A largely helical patch on the YjbR protein from Hyphomicrobiales posed a mixed chemical problem. Hydrophobic side chains lay among charged ones, mostly acidic, so a binder had to cover the greasy surface without stranding charges away from water or a partner.

Target sequence: MATSPDDLRRIFLALPGVAESTHHGTMSFMVAKRFLGRIRDEDTVFALRCELDERDFLIEIEPEAFFTTDHYRGYPYVLIRLAAIDAERMAPLVERAWRMAAPKRLIASYDQARAAEG

Starting binder, a 119-residue nanobody: DVQLVESGGGLVQAGGSLRLSCAASGFTIIDYAMYWGRQAPGKGREWVSGISAGSGYIAYAKSVKGRFTISRDNAKNTLYLQMNNLKPEDTALYYCARMDRRLRRVAYWGQGTQVTVSS

Each chain was numbered sequentially, not by an antibody scheme, and CDR1 to CDR3 denote the nanobody's binding loops. Every structure, and every verdict on whether a swap helped binding, was computed rather than measured. Each mutant was made from, and compared with, the incumbent, the best design up to that point.

## Mutant 1

The binder was altered by two swaps, I to M at position 51 and R to L at position 105. Its predicted grip stayed about the same, and the starting design remained the incumbent. In CDR2, M51 only grazed target F57, as I51 had. In CDR3, L105 gave up a faint contact with target E60. The pose shifted: binder Y35 and W47 let go of target E60, while binder S55 and Y57 gained hydrogen bonds to target E54 and E62, respectively. Gains and losses may have cancelled.

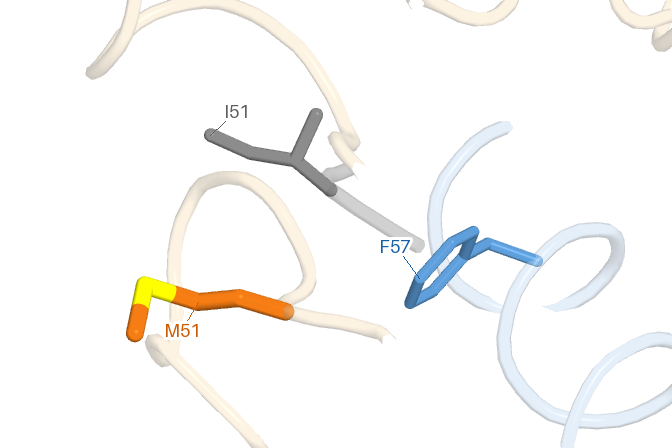
I to M at position 51 beside target F57, with the old side chain gray, the new one orange and target residues blue. These views use one predicted model apiece and draw its polar contacts as dashes; the text goes by what most predictions agree on, which may be fewer bonds.

## Mutant 2

Swapping V to L at position 106 rendered the binder less potent in the prediction. This CDR3 valine had rested against target E60, and with leucine no reliable pose emerged. Both side chains are hydrophobic, so leucine's longer reach was the likelier trouble.

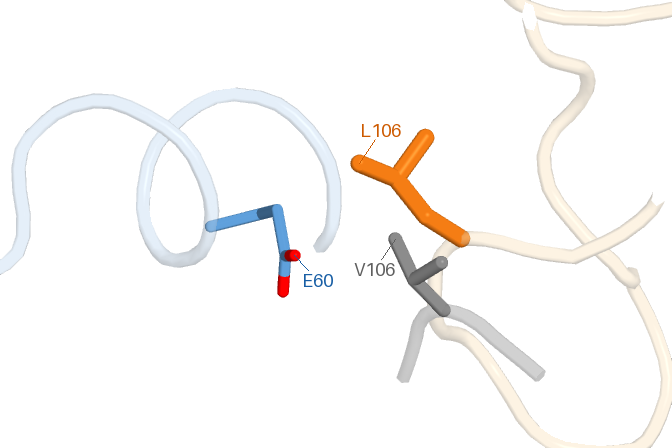
V to L at position 106, near target E60.

## Mutant 3

With S to N at position 52 and R to Y at position 104, predicted affinity fell sharply. S52 in CDR2 had sat against target F57. R104 in CDR3 had leaned on target L52 and D56, forming a salt bridge with the latter. The mutant could not be placed with confidence. Crowding by asparagine or loss of the positive charge could have been responsible.

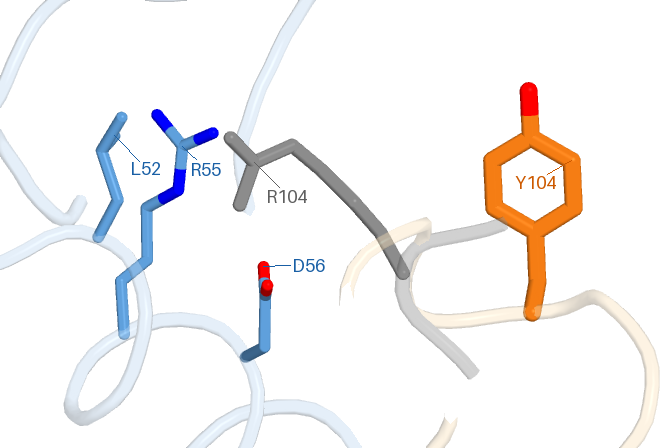
R to Y at position 104, laid onto the earlier design's pose, with target L52, R55 and D56.

## Mutant 4

Comment on Y to G at position 57 with R to S at position 101: seemed to hurt predicted binding badly. Y57 in CDR2 had spread across target E54, F57, L58, L93 and R96, and R101 in CDR3 had formed a salt bridge with target D53. No convincing pose survived. The swaps removed both a broad packing surface and a charge pair, and their costs could not be separated.

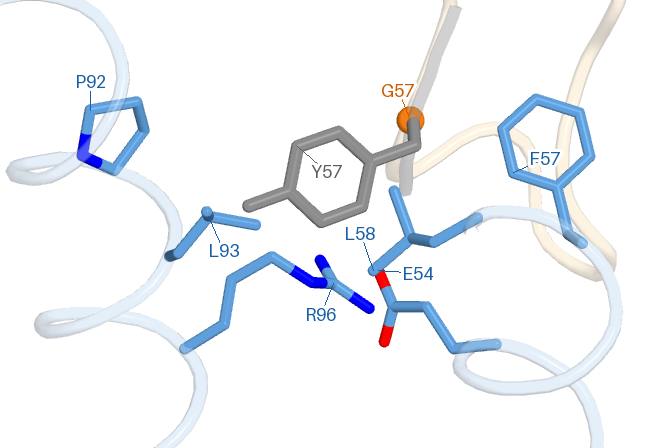
Y to G at position 57, laid onto the earlier design's pose, with target E54, F57, L58, P92, L93 and R96.

## Mutant 5

Modelled binding with Y to D at position 57 and R to G at position 104 worsened greatly. The pose became uncertain. In the old arrangement, aspartate would have put a negative charge against the target's hydrophobic F57 and L58 and near its acidic E54. Glycine, meanwhile, offered target D56 no partner. Either could have been damaging.

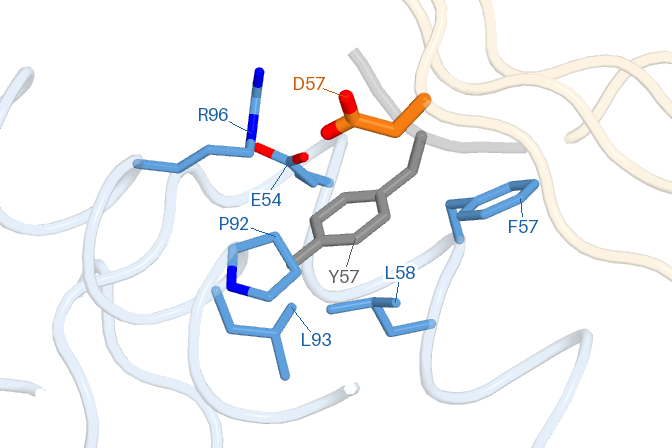
Y to D at position 57, laid onto the earlier design's pose, among target E54, F57, L58, P92, L93 and R96.

## Mutant 6

The binder was altered by R to Y at position 104 alone. Its predicted grip was thereby much loosened. Without arginine's salt bridge to target D56, no dependable pose was found. This swap was therefore enough to account for mutant 3, although the effect of binder N52 remained unknown.

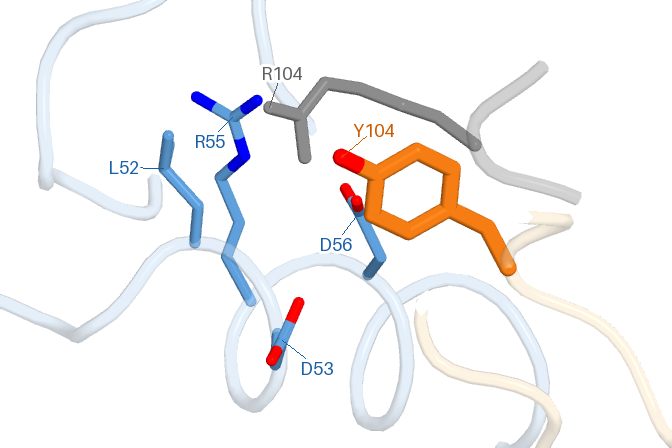
R to Y at position 104, facing target L52, D53, R55 and D56.

## Mutant 7

Swapping R to L at position 104 rendered the binder far less potent, as computed. The complex again had no clear arrangement. Leucine might have mimicked arginine's packing against target L52, but it could not pair with target D56. Arginine's charged tip appeared to matter, despite the like charge of target R55 nearby.

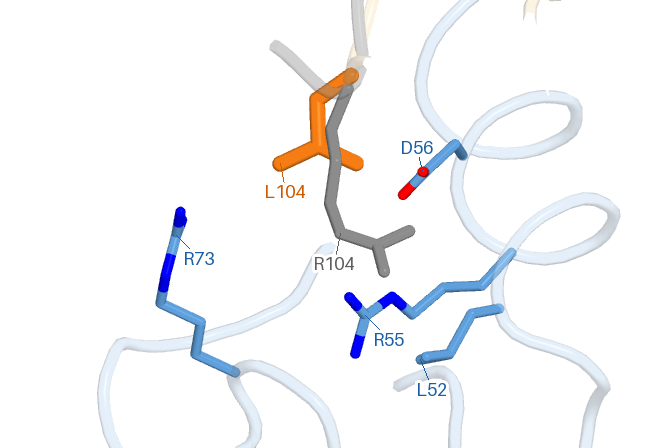
R to L at position 104, with target L52, R55, D56 and R73.

## Mutant 8

With A to S at position 33, predicted affinity rose, and this mutant became the incumbent. The CDR1 serine lay against target F57 just as alanine had. Elsewhere, binder A53 gained contact with target D53, and binder R104 came near the like-charged target R73. A small hydroxyl may have suited this border between aromatic and acidic surface, though no new hydrogen bond appeared to explain the gain.

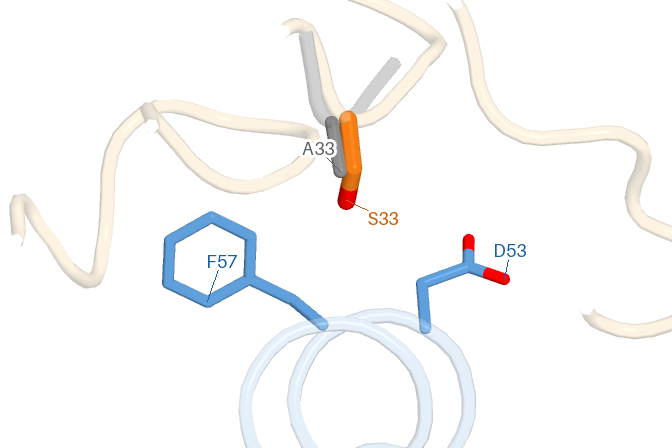
A to S at position 33, beside target D53 and F57.

## Mutant 9

Comment on M to N at position 99 with R to K at position 101: seemed to help predicted binding. Both CDR3 swaps joined S33 in the new incumbent. M99 had pressed against target D56 and E60, whereas N99 made no lasting contact. The salt bridge from R101 to target D53 dwindled to a glancing touch from K101. Binder A53 also left target D53, and binder R104 left target R73.

The contacts, mostly losses, did not readily explain the result. Withdrawing a greasy methionine from the carboxylates, or easing the repulsion between arginines, might have helped.

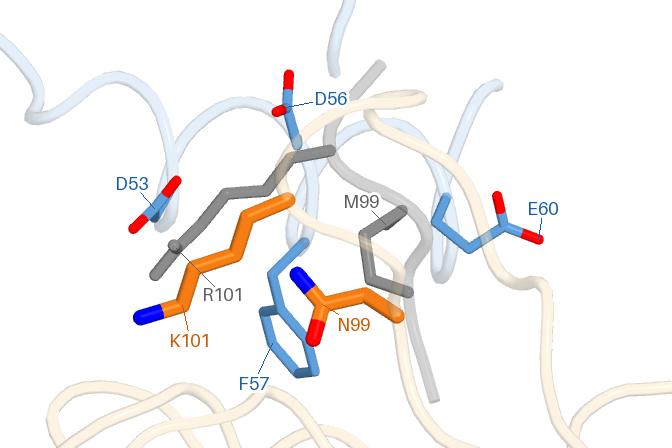
M to N at position 99 and R to K at position 101, with target D53, D56, F57 and E60.

## Mutant 10

Computed binding with A to Q at position 59 worsened severely. In CDR2, glutamine met target F57 and I61 as alanine had, but binder S33 lost its contact with target F57. A long side chain ending in a polar amide probably fitted poorly on a surface that offered it no hydrogen bonds.

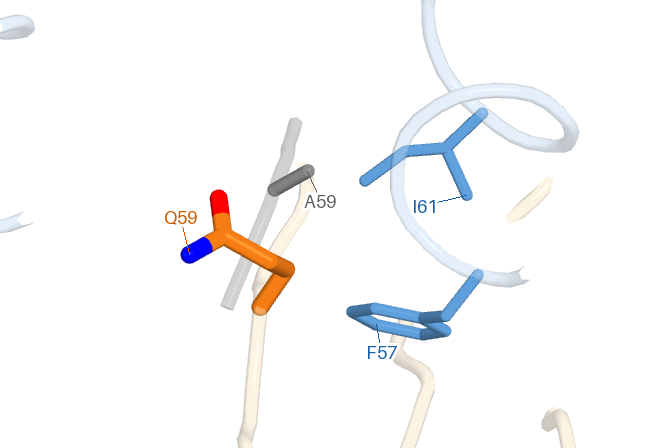
A to Q at position 59, against target F57 and I61.

## Mutant 11

The binder was altered by Y to S at position 35 and Y to P at position 57. Its modelled grip loosened drastically, leaving no trustworthy pose. Y35 in CDR1 had covered target F57, E60 and I61, and binder Y57 had covered the adjoining patch around target L58. Serine was probably too short to replace a ring, and proline may also have distorted CDR2.

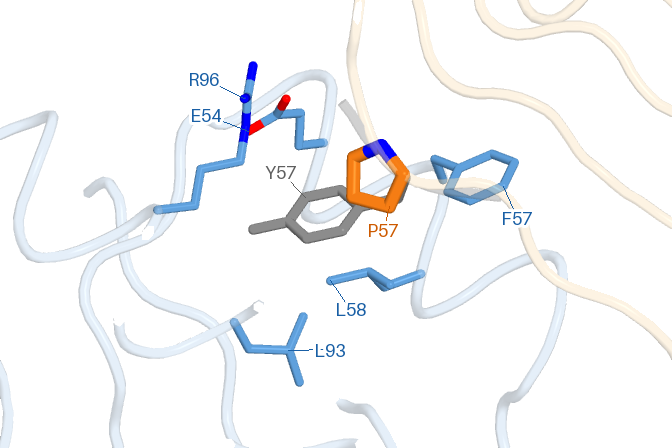
Y to P at position 57, laid onto the earlier design's pose, with target E54, F57, L58, L93 and R96.

## Mutant 12

Together, S to R at position 33 and Y to M at position 35 rendered the binder far less potent in the prediction. Both original CDR1 residues had touched target F57, and the mutant found no settled placement. Arginine may have overfilled a space that accepted alanine and serine, or flexible methionine may have been a poor substitute for the flat ring.

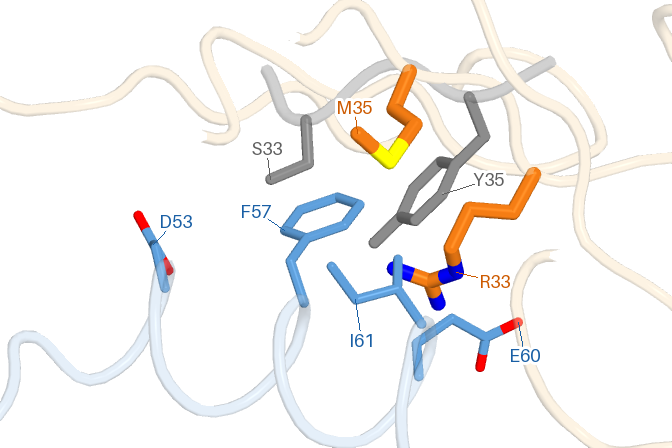
S to R at position 33 and Y to M at position 35, with target D53, F57, E60 and I61.

## Mutant 13

With G to M at position 50, expected affinity fell. This CDR2 glycine had only brushed target F57 and I61. Methionine made fuller contact, with target E54 and F57, but in a shifted pose. Binder S33 traded target F57 for a hydrogen bond to target D53, and binder Y35 lost target E60 and I61. The added bulk seemed to lever the binder out of place, at a cost the new contacts did not repay.

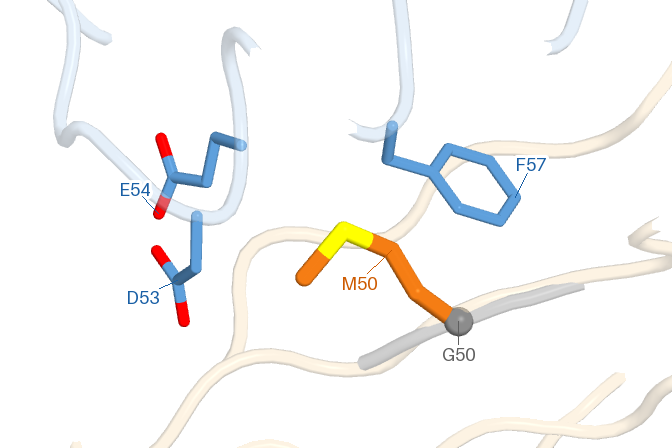
G to M at position 50, with the old binder laid onto the new pose and target D53, E54 and F57 drawn.

## Mutant 14

Comment on G to P at position 50 with G to V at position 56: seemed to hurt modelled binding heavily. Both CDR2 glycines had skimmed the target, G50 at its F57 and I61, and G56 at its E54 and R96. No credible pose remained. Glycine allows close approach and unusual backbone angles, and either replacement could have taken those away.

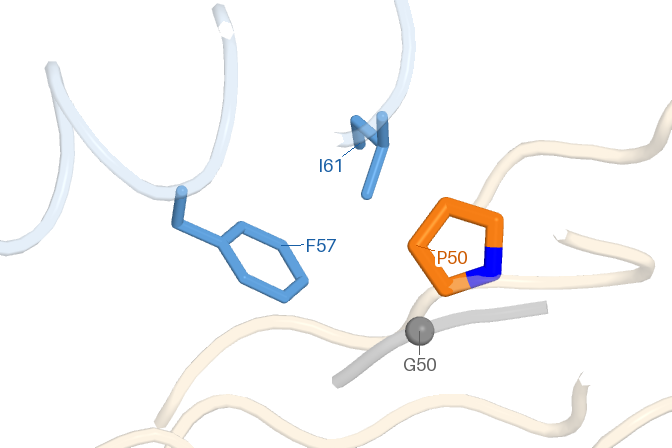
G to P at position 50, near target F57 and I61.

## Mutant 15

Predicted binding with A to N at position 53 and R to N at position 104 worsened steeply, and the pose was left unresolved. A53 in CDR2 had scarcely reached target E54. Binder R104 had supplied the salt bridge to target D56 and a hydrogen bond to the backbone of target L52. Given mutants 6 and 7, short, neutral N104 was the likelier cause, though it was not tested alone.

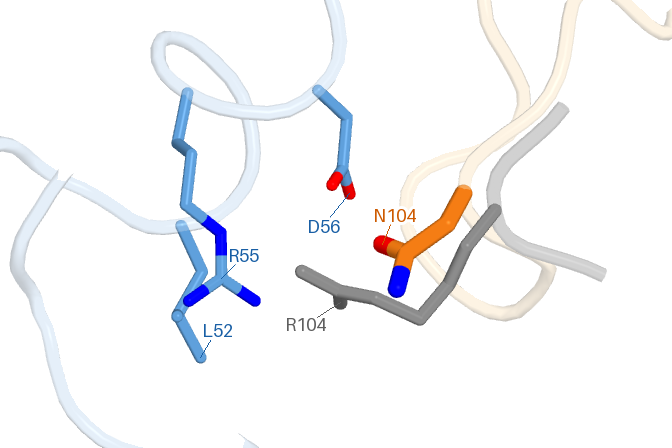
R to N at position 104, facing target L52, R55 and D56.

## Mutant 16

The binder was altered by G to F at position 50 and G to K at position 56. Its computed grip was thereby loosened. Where the glycines had hardly touched, F50 lay against target F57 and K56 formed a salt bridge with target E51. However, the pose moved, parting binder S33 from target F57 and binder Y35 from target I61, and breaking the hydrogen bond from binder W47 to target E60. As in mutant 13, attractive new contacts apparently displaced more valuable ones.

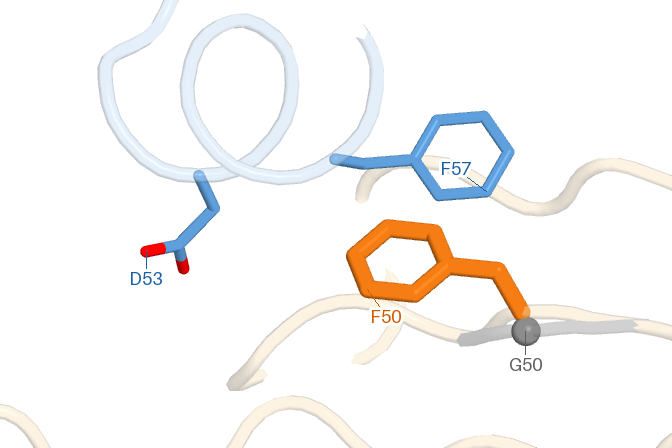
G to F at position 50, with the old binder laid onto the new pose and target D53 and F57 drawn.

## Mutant 17

Swapping Y to L at position 57 and A to V at position 59 rendered the binder more potent in the prediction, and both CDR2 swaps were kept. L57 retained tyrosine's contacts with target E54, F57, L58 and R96, giving up target L93. V59 met target F57 and I61 with more nonpolar surface than alanine had offered. The backbone of binder V106 also gained a hydrogen bond to target E60. The aliphatic pair plausibly fitted the hydrophobic patch more snugly, though neither swap could be credited separately.

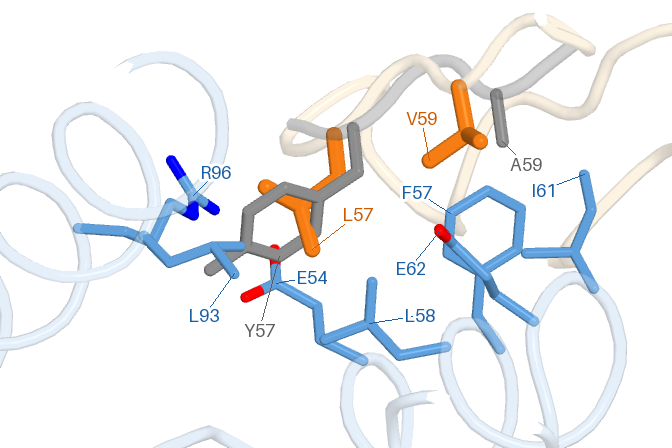
Y to L at position 57 and A to V at position 59, with target E54, F57, L58, I61, E62, L93 and R96.

## The resulting design

Mutant 17 was the best design overall, with a confidently modelled interface and far better predicted binding than the start. It differed from the start by S33, L57, V59, N99 and K101.

Final sequence: DVQLVESGGGLVQAGGSLRLSCAASGFTIIDYSMYWGRQAPGKGREWVSGISAGSGLIVYAKSVKGRFTISRDNAKNTLYLQMNNLKPEDTALYYCARNDKRLRRVAYWGQGTQVTVSS

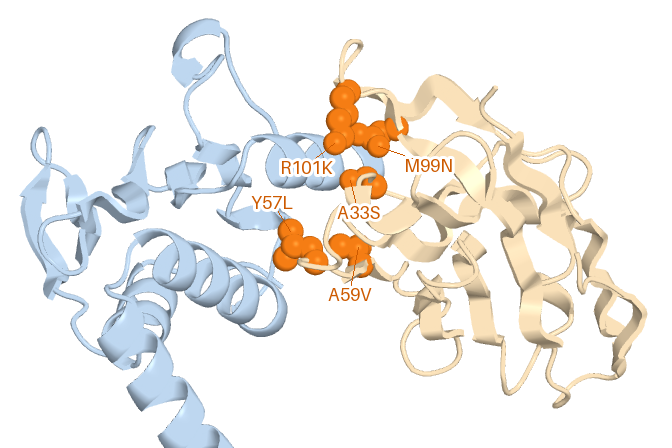
The whole final complex, with the target pale blue, the binder pale orange and side chains that differ from the start as orange spheres.

The predictions favored a close hydrophobic cover over target F57, L58 and I61, built from binder Y35, L57 and V59, with the small S52 alongside. Position 57 did not need a ring, but every mutant with glycine, aspartate or proline there fared badly, each in company with a second swap. Around this cover, the predictions favored particular partners for the target's acids: binder R104 for its D56, and the framework residue W47 and the backbone of V106 for its E60. The salt bridge to target D53 was dispensable.

On the binder, they also favored serine at position 33, glycine at position 50, and N99 together with K101. They disfavored a neutral residue at position 104, a long polar side chain at position 59, the longer leucine at position 106, and bulk at position 50, even when it brought contacts of its own.